# Fitting a nanobody to primosomal replication protein N

A protein surface that mixes greasy side chains, exposed backbone and charges asks a binder to cover the first while finding partners for the rest. This site on primosomal replication protein N from Candidatus Kinetoplastibacterium posed that problem to a 125-residue nanobody. All structures and binding effects described here were predicted, not measured.

Target sequence: MNNLEIDVTFIENKGLRYTKTGIPVLEMLLENYSKVMESGLEREVRFQILSVAIGYITDILINMPIGCKFSAKGFIAPAYRGSALLKFHLQEIYNT

Starting nanobody: DVQLVESGGGLVQPGGSLRLSCAASGRTSLGDARGWFRQAPGKEREFVVAISWTGKIYDAVSLEGRFTISRDNAKNTVYLQINSLRPEDTAVYYCASIPAEGLPGRITAEDAEYWGQGTLVTVSS

Predicted structure:
Amino acid sequence: MNNLEIDVTFIENKGLRYTKTGIPVLEMLLENYSKVMESGLEREVRFQILSVAIGYITDILINMPIGCKFSAKGFIAPAYRGSALLKFHLQEIYNT
Amino acid sequence: DVQLVESGGGLVQPGGSLRLSCAASGRTSLGDARGWFRQAPGKEREFVVAISWTGKIYDAVSLEGRFTISRDNAKNTVYLQINSLRPEDTAVYYCASIPAEGLPGRITAEDAEYWGQGTLVTVSS
């Protein structure tokens, strides 16, 4: 199971590109800020994550205002084979 | 669960105007367009207009510019302004949520994922 759902702020549109077969790919930077329970203690967490979306969802994201907040579902994968650098592969987006 | 609630229907005279509202509650997909269908007595439910979360508009070819859709993302609400109302506009107006992925050139009721209960618009003579 490799499913991640996080609330995010849209920080940066890093550009649209296309696969060999013409499928759109949007690179972006997203930010999470959340409060989580860890060992009975509340912890504030803030991080930015390199993210990518493919296909139809890019039509929605390409004109997304900077600072817009939404809930995102997807999975985590290496930026390239064998890399410890991870990207979030965004598949679905929802209101918060 | 997503719930769609229409409001603003009523009885109006020809030439009048109405503003319909569709408020969504629950977890709504930003990948959906939100819009309106209508069903006149004895007719099938027909697509009127929809708007994506980012403001892209999908409309039926035959609307003659009398129907204007807008949305307020902060309230998760879409609005349908109907101007120059005619007796043939009499129908139950349904709010719908429509997955925008792979939308055909002609949108039908089978494309909708979620429906409101409808609001009646009656244009009297």

Numbering runs sequentially along each chain, without an antibody scheme. Initially, the nanobody's first binding loop, CDR1, lay along target residues I93 to N95, CDR2 met target M64 and C68, and CDR3 met target Y56. A script chose the changes, making each mutant from the incumbent, the best design so far.

1. With the starting design as the baseline, G26L/D32S lowered predicted affinity. In CDR1, G26 had grazed target N95, while D32 had no stable partner. The mutant could not be placed reliably, leaving the cause unclear.

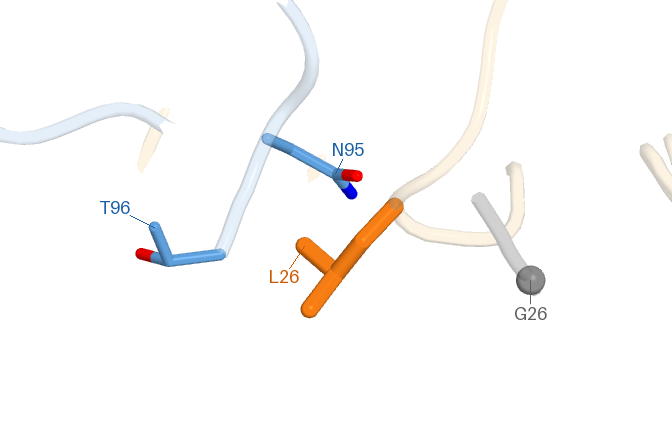
G26L overlaid on the earlier pose near target N95 and T96, with the old side chain gray, the new one orange and target residues blue. In every panel, a dashed line is a polar contact in that particular model; some don't hold up in repeat predictions, and the text doesn't count them.

2. Once T28I was made, the binder was predicted to grip about as tightly as the incumbent, which stayed. Isoleucine traded threonine's side-chain hydrogen bond to target N95 for packing and kept the backbone bonds, suggesting that the hydroxyl was dispensable. Binder A100 also lost contact with target Y56.

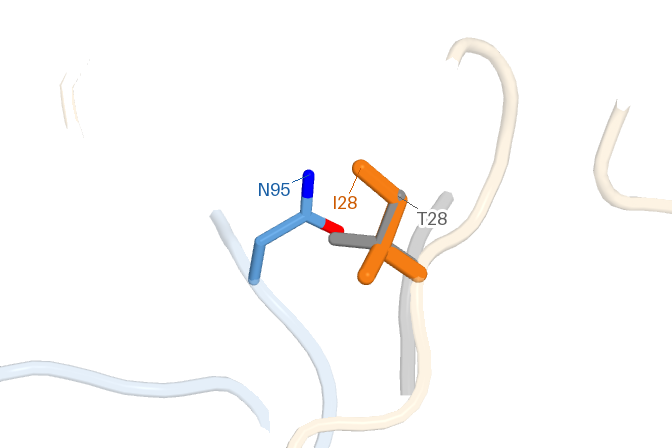
T28I beside target N95.

3. The G31S/E101G changes left modelled affinity about level and were not kept. In CDR1, S31 gained packing against target I57, and R27 a hydrogen bond to target S71. In CDR3, G101 gave up most of the contact with target Y56, so gains and losses may have cancelled.

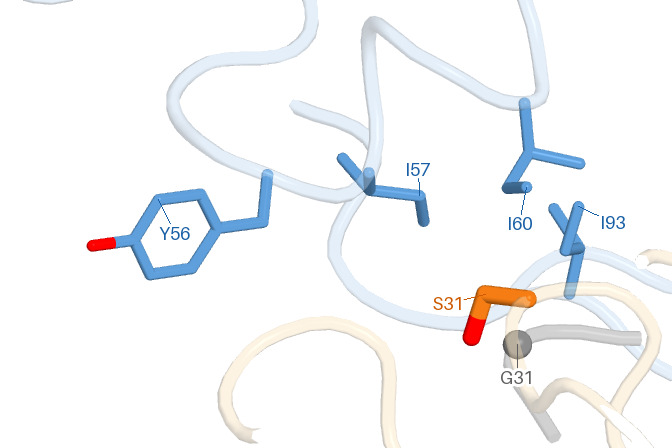
G31S with target Y56, I57, I60 and I93.

4. In the model, L30P appeared to leave the binder worse at binding. This CDR1 leucine had nestled against target F70, I93, Y94 and N95, with a backbone hydrogen bond to I93. Proline has a shorter reach and no backbone NH, which may explain why no dependable pose emerged.

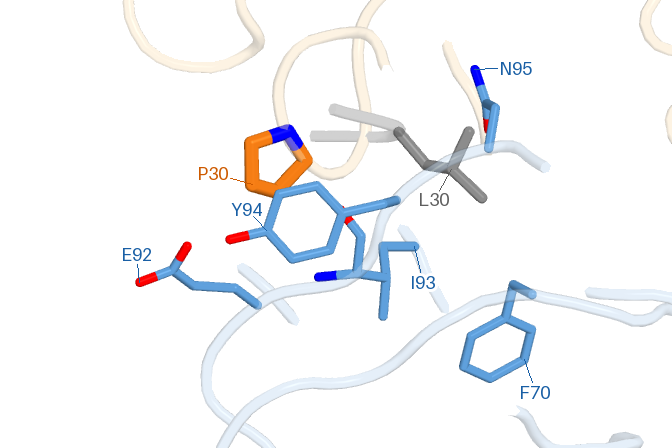
L30P with target F70 and E92 to N95.

5. Given D32N/P104F, the mutant was expected to surpass the incumbent in binding, and it took over. In CDR3, P104 had made no lasting contact, whereas F104 rested against Y56 on a target helix. Binder position 32 remained unengaged. The aromatic contact is a plausible cause, although neither change was tested alone.

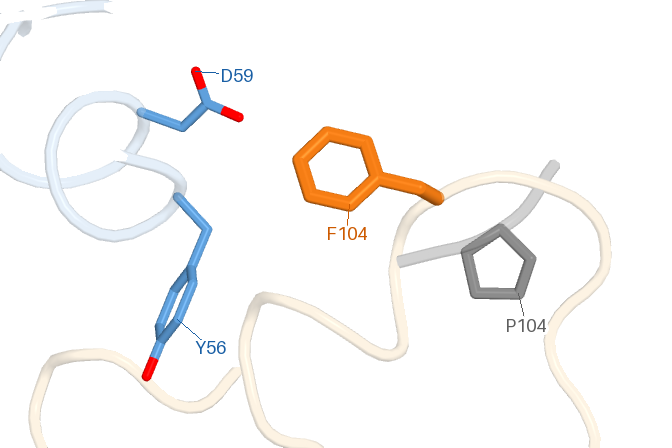
P104F near target Y56 and D59, with the old binder overlaid on the new pose.

6. The T28Q/L30G mutant greatly underperformed the incumbent in predicted binding. T28 had hydrogen-bonded to target N95, and L30 had covered target I93 to N95. Removing the leucine side chain may have undermined CDR1, but the pose was uncertain and glutamine could share the blame.

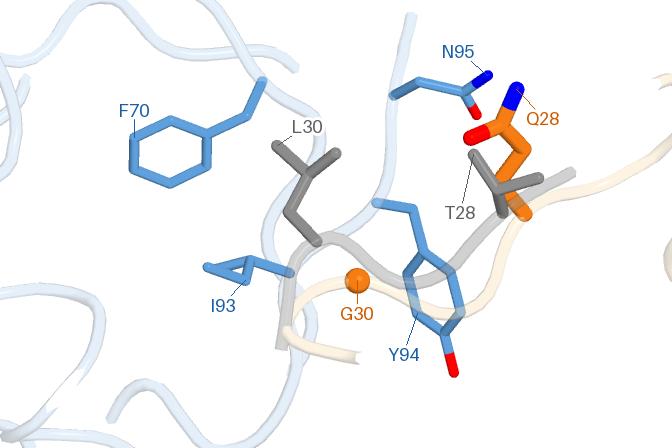
T28Q/L30G overlaid on the earlier pose near target F70 and I93 to N95.

7. Relative to the incumbent, T28S/S29W sharply lowered computed affinity. Binder S29 had sat against target Y94, beside T28's bonds to target N95. Tryptophan may have been too bulky for this stretch, though no trustworthy pose was available to show it.

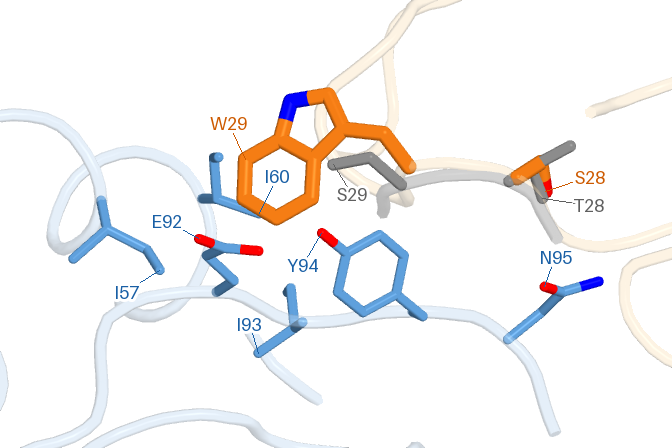
T28S/S29W with target I57, I60 and E92 to N95.

8. With L30I, the binder was predicted to grip more loosely than the incumbent. Isoleucine retained the backbone bond to target I93 and the packing along I93 to N95, and also touched target F70. These contacts did not explain the loss; branching nearer the backbone may have fitted less comfortably.

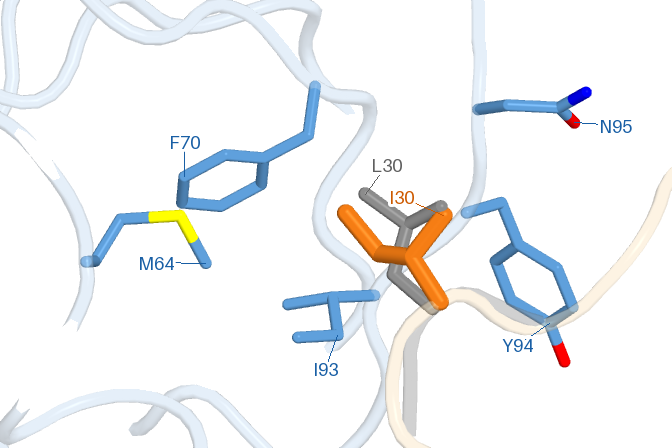
L30I with target M64, F70 and I93 to N95.

9. The G26Y/R27T/T28H/T54F changes severely compromised predicted affinity. They replaced three consecutive CDR1 residues, including R27, which had formed a salt bridge with target E5, along with CDR2's T54, which had touched target N63. With four changes and no reliable placement, the damage could not be assigned.

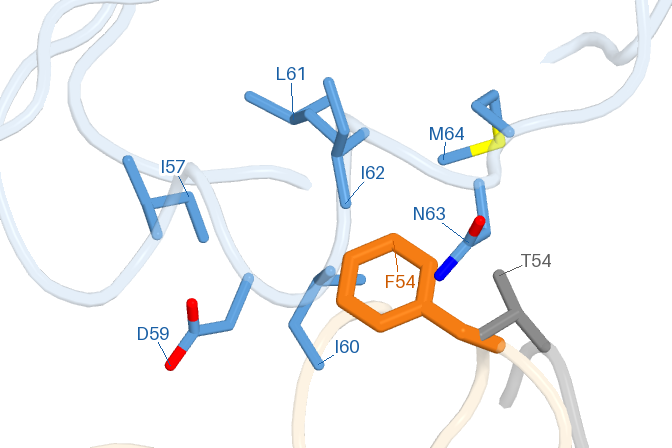
T54F overlaid on the earlier pose near target I57 and D59 to M64.

10. S52Y appeared to make the modelled nanobody a poorer binder. The small CDR2 serine had only brushed target I60, and the mutant had no well-defined pose. There may have been too little room for a ring.

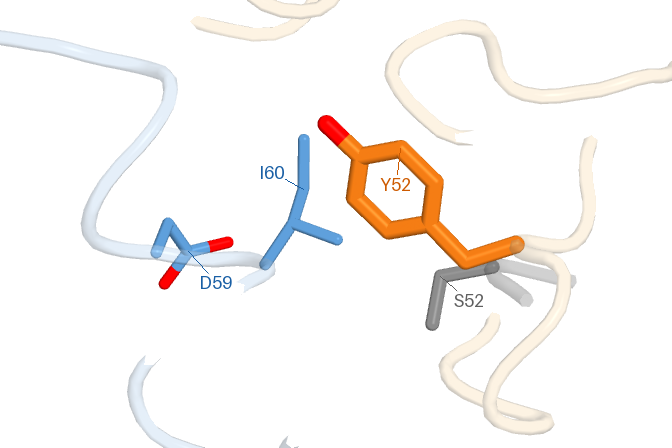
S52Y beside target D59 and I60.

11. Given T54F/E101L, binding was expected to fall short of the incumbent's. F54 exchanged threonine's contact with target N63 for I60, M64 and P65, while L101 still met target Y56. Broader hydrophobic contact did not help this pair, and either change could have been responsible.

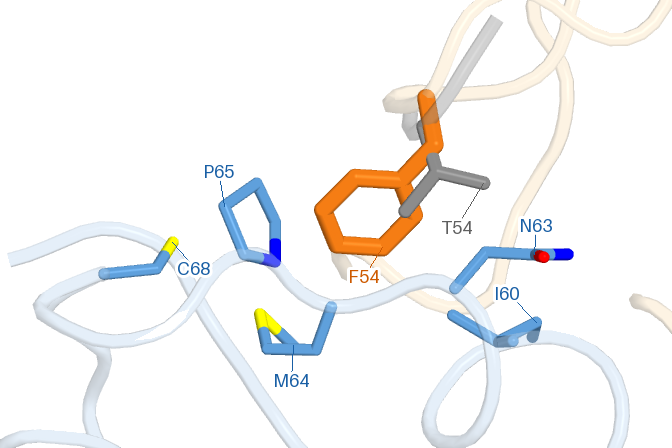
T54F with target I60, N63, M64, P65 and C68.

12. The T28N/S29G mutant's computed binding trailed far behind the incumbent's. The original residues had held target N95 and Y94, and their replacements yielded no convincing pose. Glycine's flexibility may have unsettled the CDR1 backbone, although its effect was not isolated.

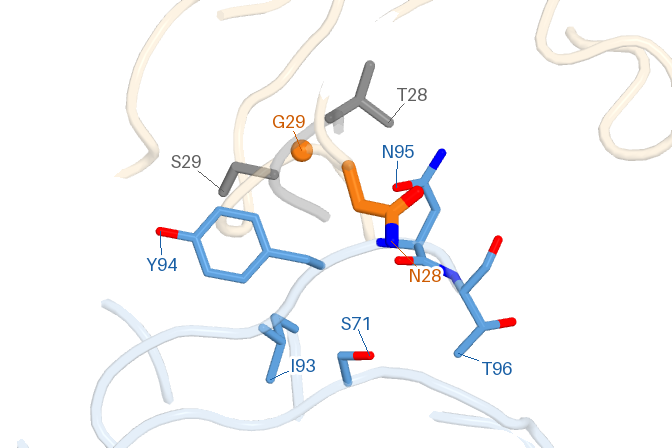
T28N/S29G overlaid on the earlier pose near target S71 and I93 to T96.

13. Against the incumbent, G31Y lowered predicted affinity steeply. This CDR1 glycine had lightly touched target I57, I60 and I93. The mutant's placement was unresolved, but the earlier tolerance of serine, in a double mutant, suggested a space suited to small residues.

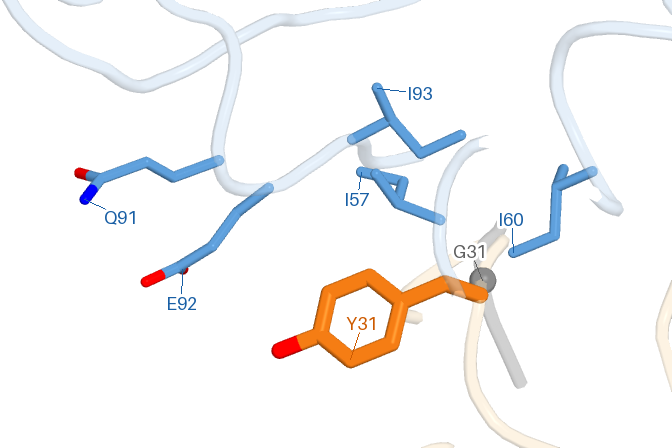
G31Y with target I57, I60 and Q91 to I93.

14. Once T28I/S29N was made, the binder was predicted to grip more tightly, and it became the incumbent. I28 lay against target N95 with its backbone bonds intact, N29 maintained contact with target Y94, and binder G26 gained a backbone hydrogen bond to N95. T28I alone had been neutral in the starting design, hinting that N29 or the combination seated the loop better.

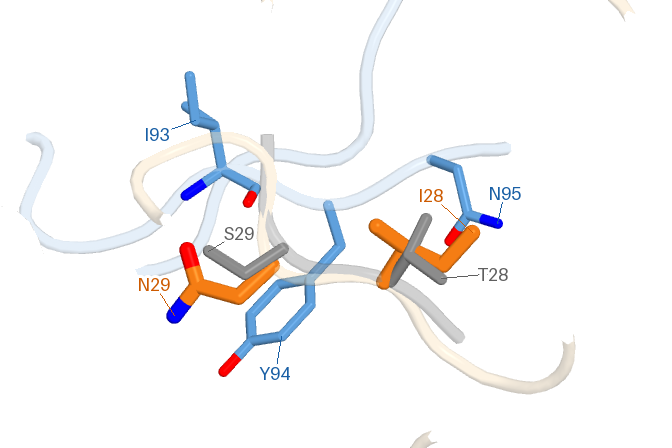
T28I/S29N along target I93, Y94 and N95.

15. The T54V/A100I/R106P/E113A changes boosted modelled affinity and were all carried forward. V54 preserved contacts with target I60 and N63. In CDR3, I100 reached target I60 as well as Y56, while positions 106 and 113 had no steady partners before or after. Fuller coverage of these hydrophobic helix residues may have helped, but no single change could be credited.

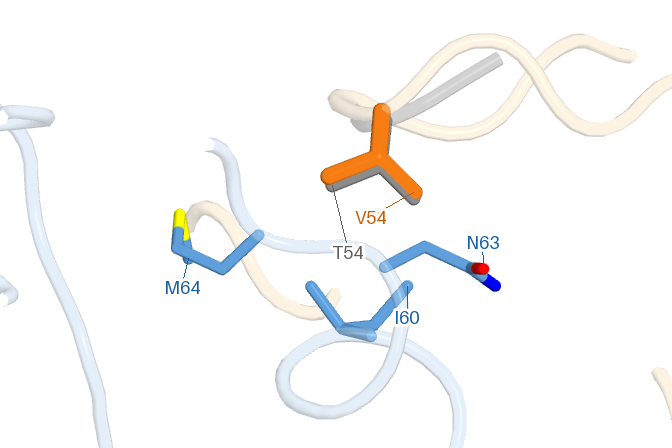
T54V with target I60, N63 and M64.

16. In the model, S52T left binding no better or worse, and the incumbent stayed. Threonine's extra methyl group turned a glancing contact with target I60 into packing, apparently fitting without adding much.

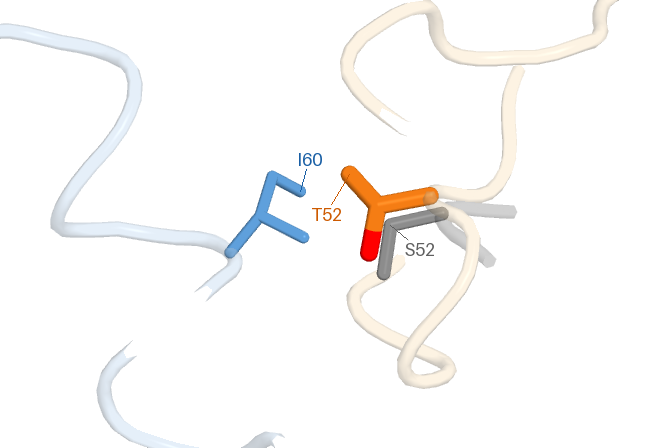
S52T beside target I60.

17. Given R27W, the mutant was expected to fall far short of the incumbent in binding. Tryptophan still leaned on target Y94, but the salt bridge to target E5 disappeared. This single change suggested that arginine's charge supplied something aromatic packing could not replace.

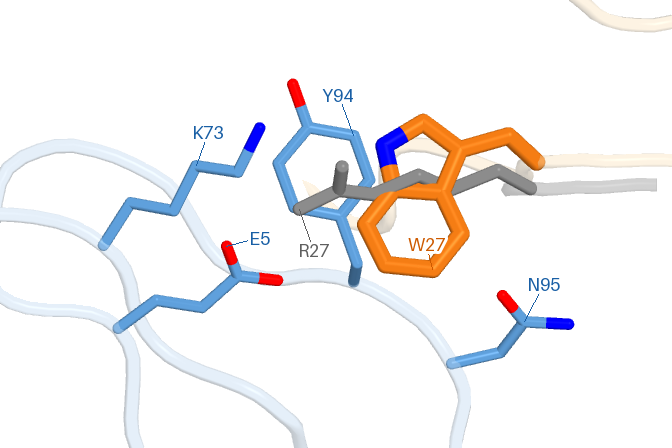
R27W with target E5, K73, Y94 and N95.

18. The W53F mutant outperformed the incumbent in predicted binding and replaced it. Both rings at this CDR2 position contacted target M64 and C68, so the partners alone did not explain the gain. The smaller, wholly nonpolar ring may have fitted these sulfur-containing residues better.

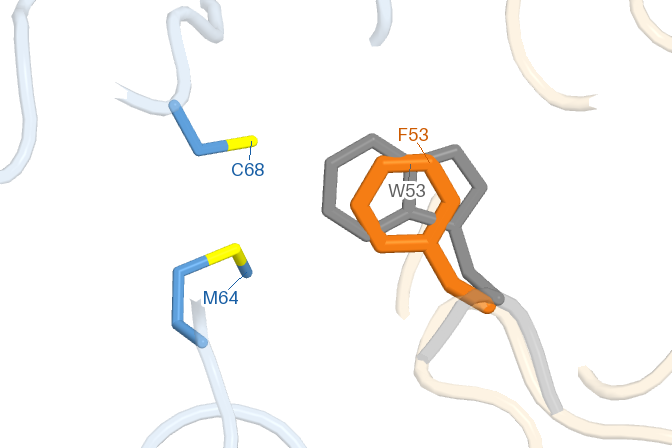
W53F beside target M64 and C68.

19. S52T/E110S kept predicted affinity at the incumbent's level and was not adopted. T52 again made closer contact with target I60 without evident benefit, and neither residue at CDR3 position 110 engaged the target consistently.

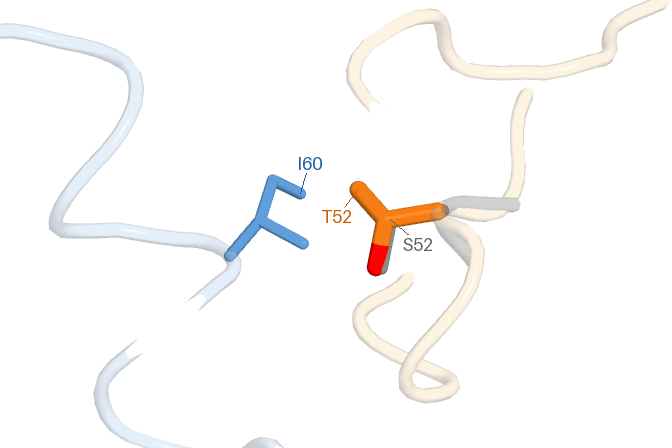
S52T near target I60.

The best design was mutant 18, carrying T28I/S29N/D32N/W53F/T54V/A100I/P104F/R106P/E113A. Its predicted binding was far better than the starting nanobody's, and its interface was modelled with confidence.

Final sequence: DVQLVESGGGLVQPGGSLRLSCAASGRINLGNARGWFRQAPGKEREFVVAISFVGKIYDAVSLEGRFTISRDNAKNTVYLQINSLRPEDTAVYYCASIPIEGLFGPITAEDAAYWGQGTLVTVSS

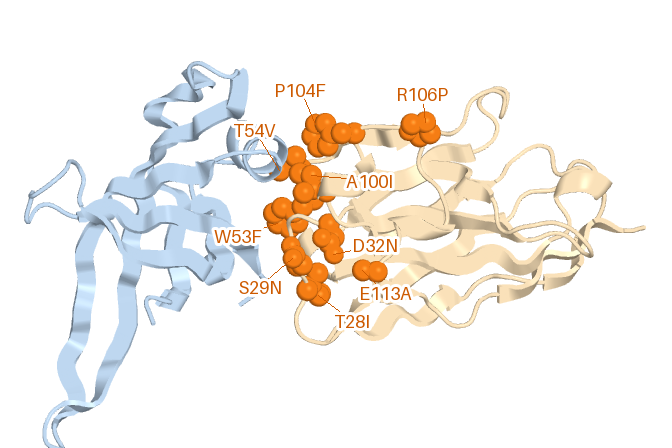
The final complex, with the target pale blue, the binder pale orange and side chains that differ from the start as orange spheres.

The predictions favored a binder whose CDR1 formed backbone hydrogen bonds with target I93 and N95, with arginine at 27 facing target E5 and leucine at 30. Binder I28 and N29 worked well together. In CDR2, they preferred phenylalanine to tryptophan at 53, against target M64 and C68. The best design covered the target's helical patch with compact V54 on I60 and N63, hydrophobic I100 on Y56 and I60, and aromatic F104 on Y56 and D59. Binder E101 also touched target Y56, and binder K56 formed a salt bridge with target D59.

The predictions argued against trading R27 for an uncharged ring, replacing L30 even with its isomer, or putting tyrosine at the small binder positions 31 and 52. Tryptophan or glycine at 29 and phenylalanine at 54 also warrant caution, though each was tested only alongside other changes.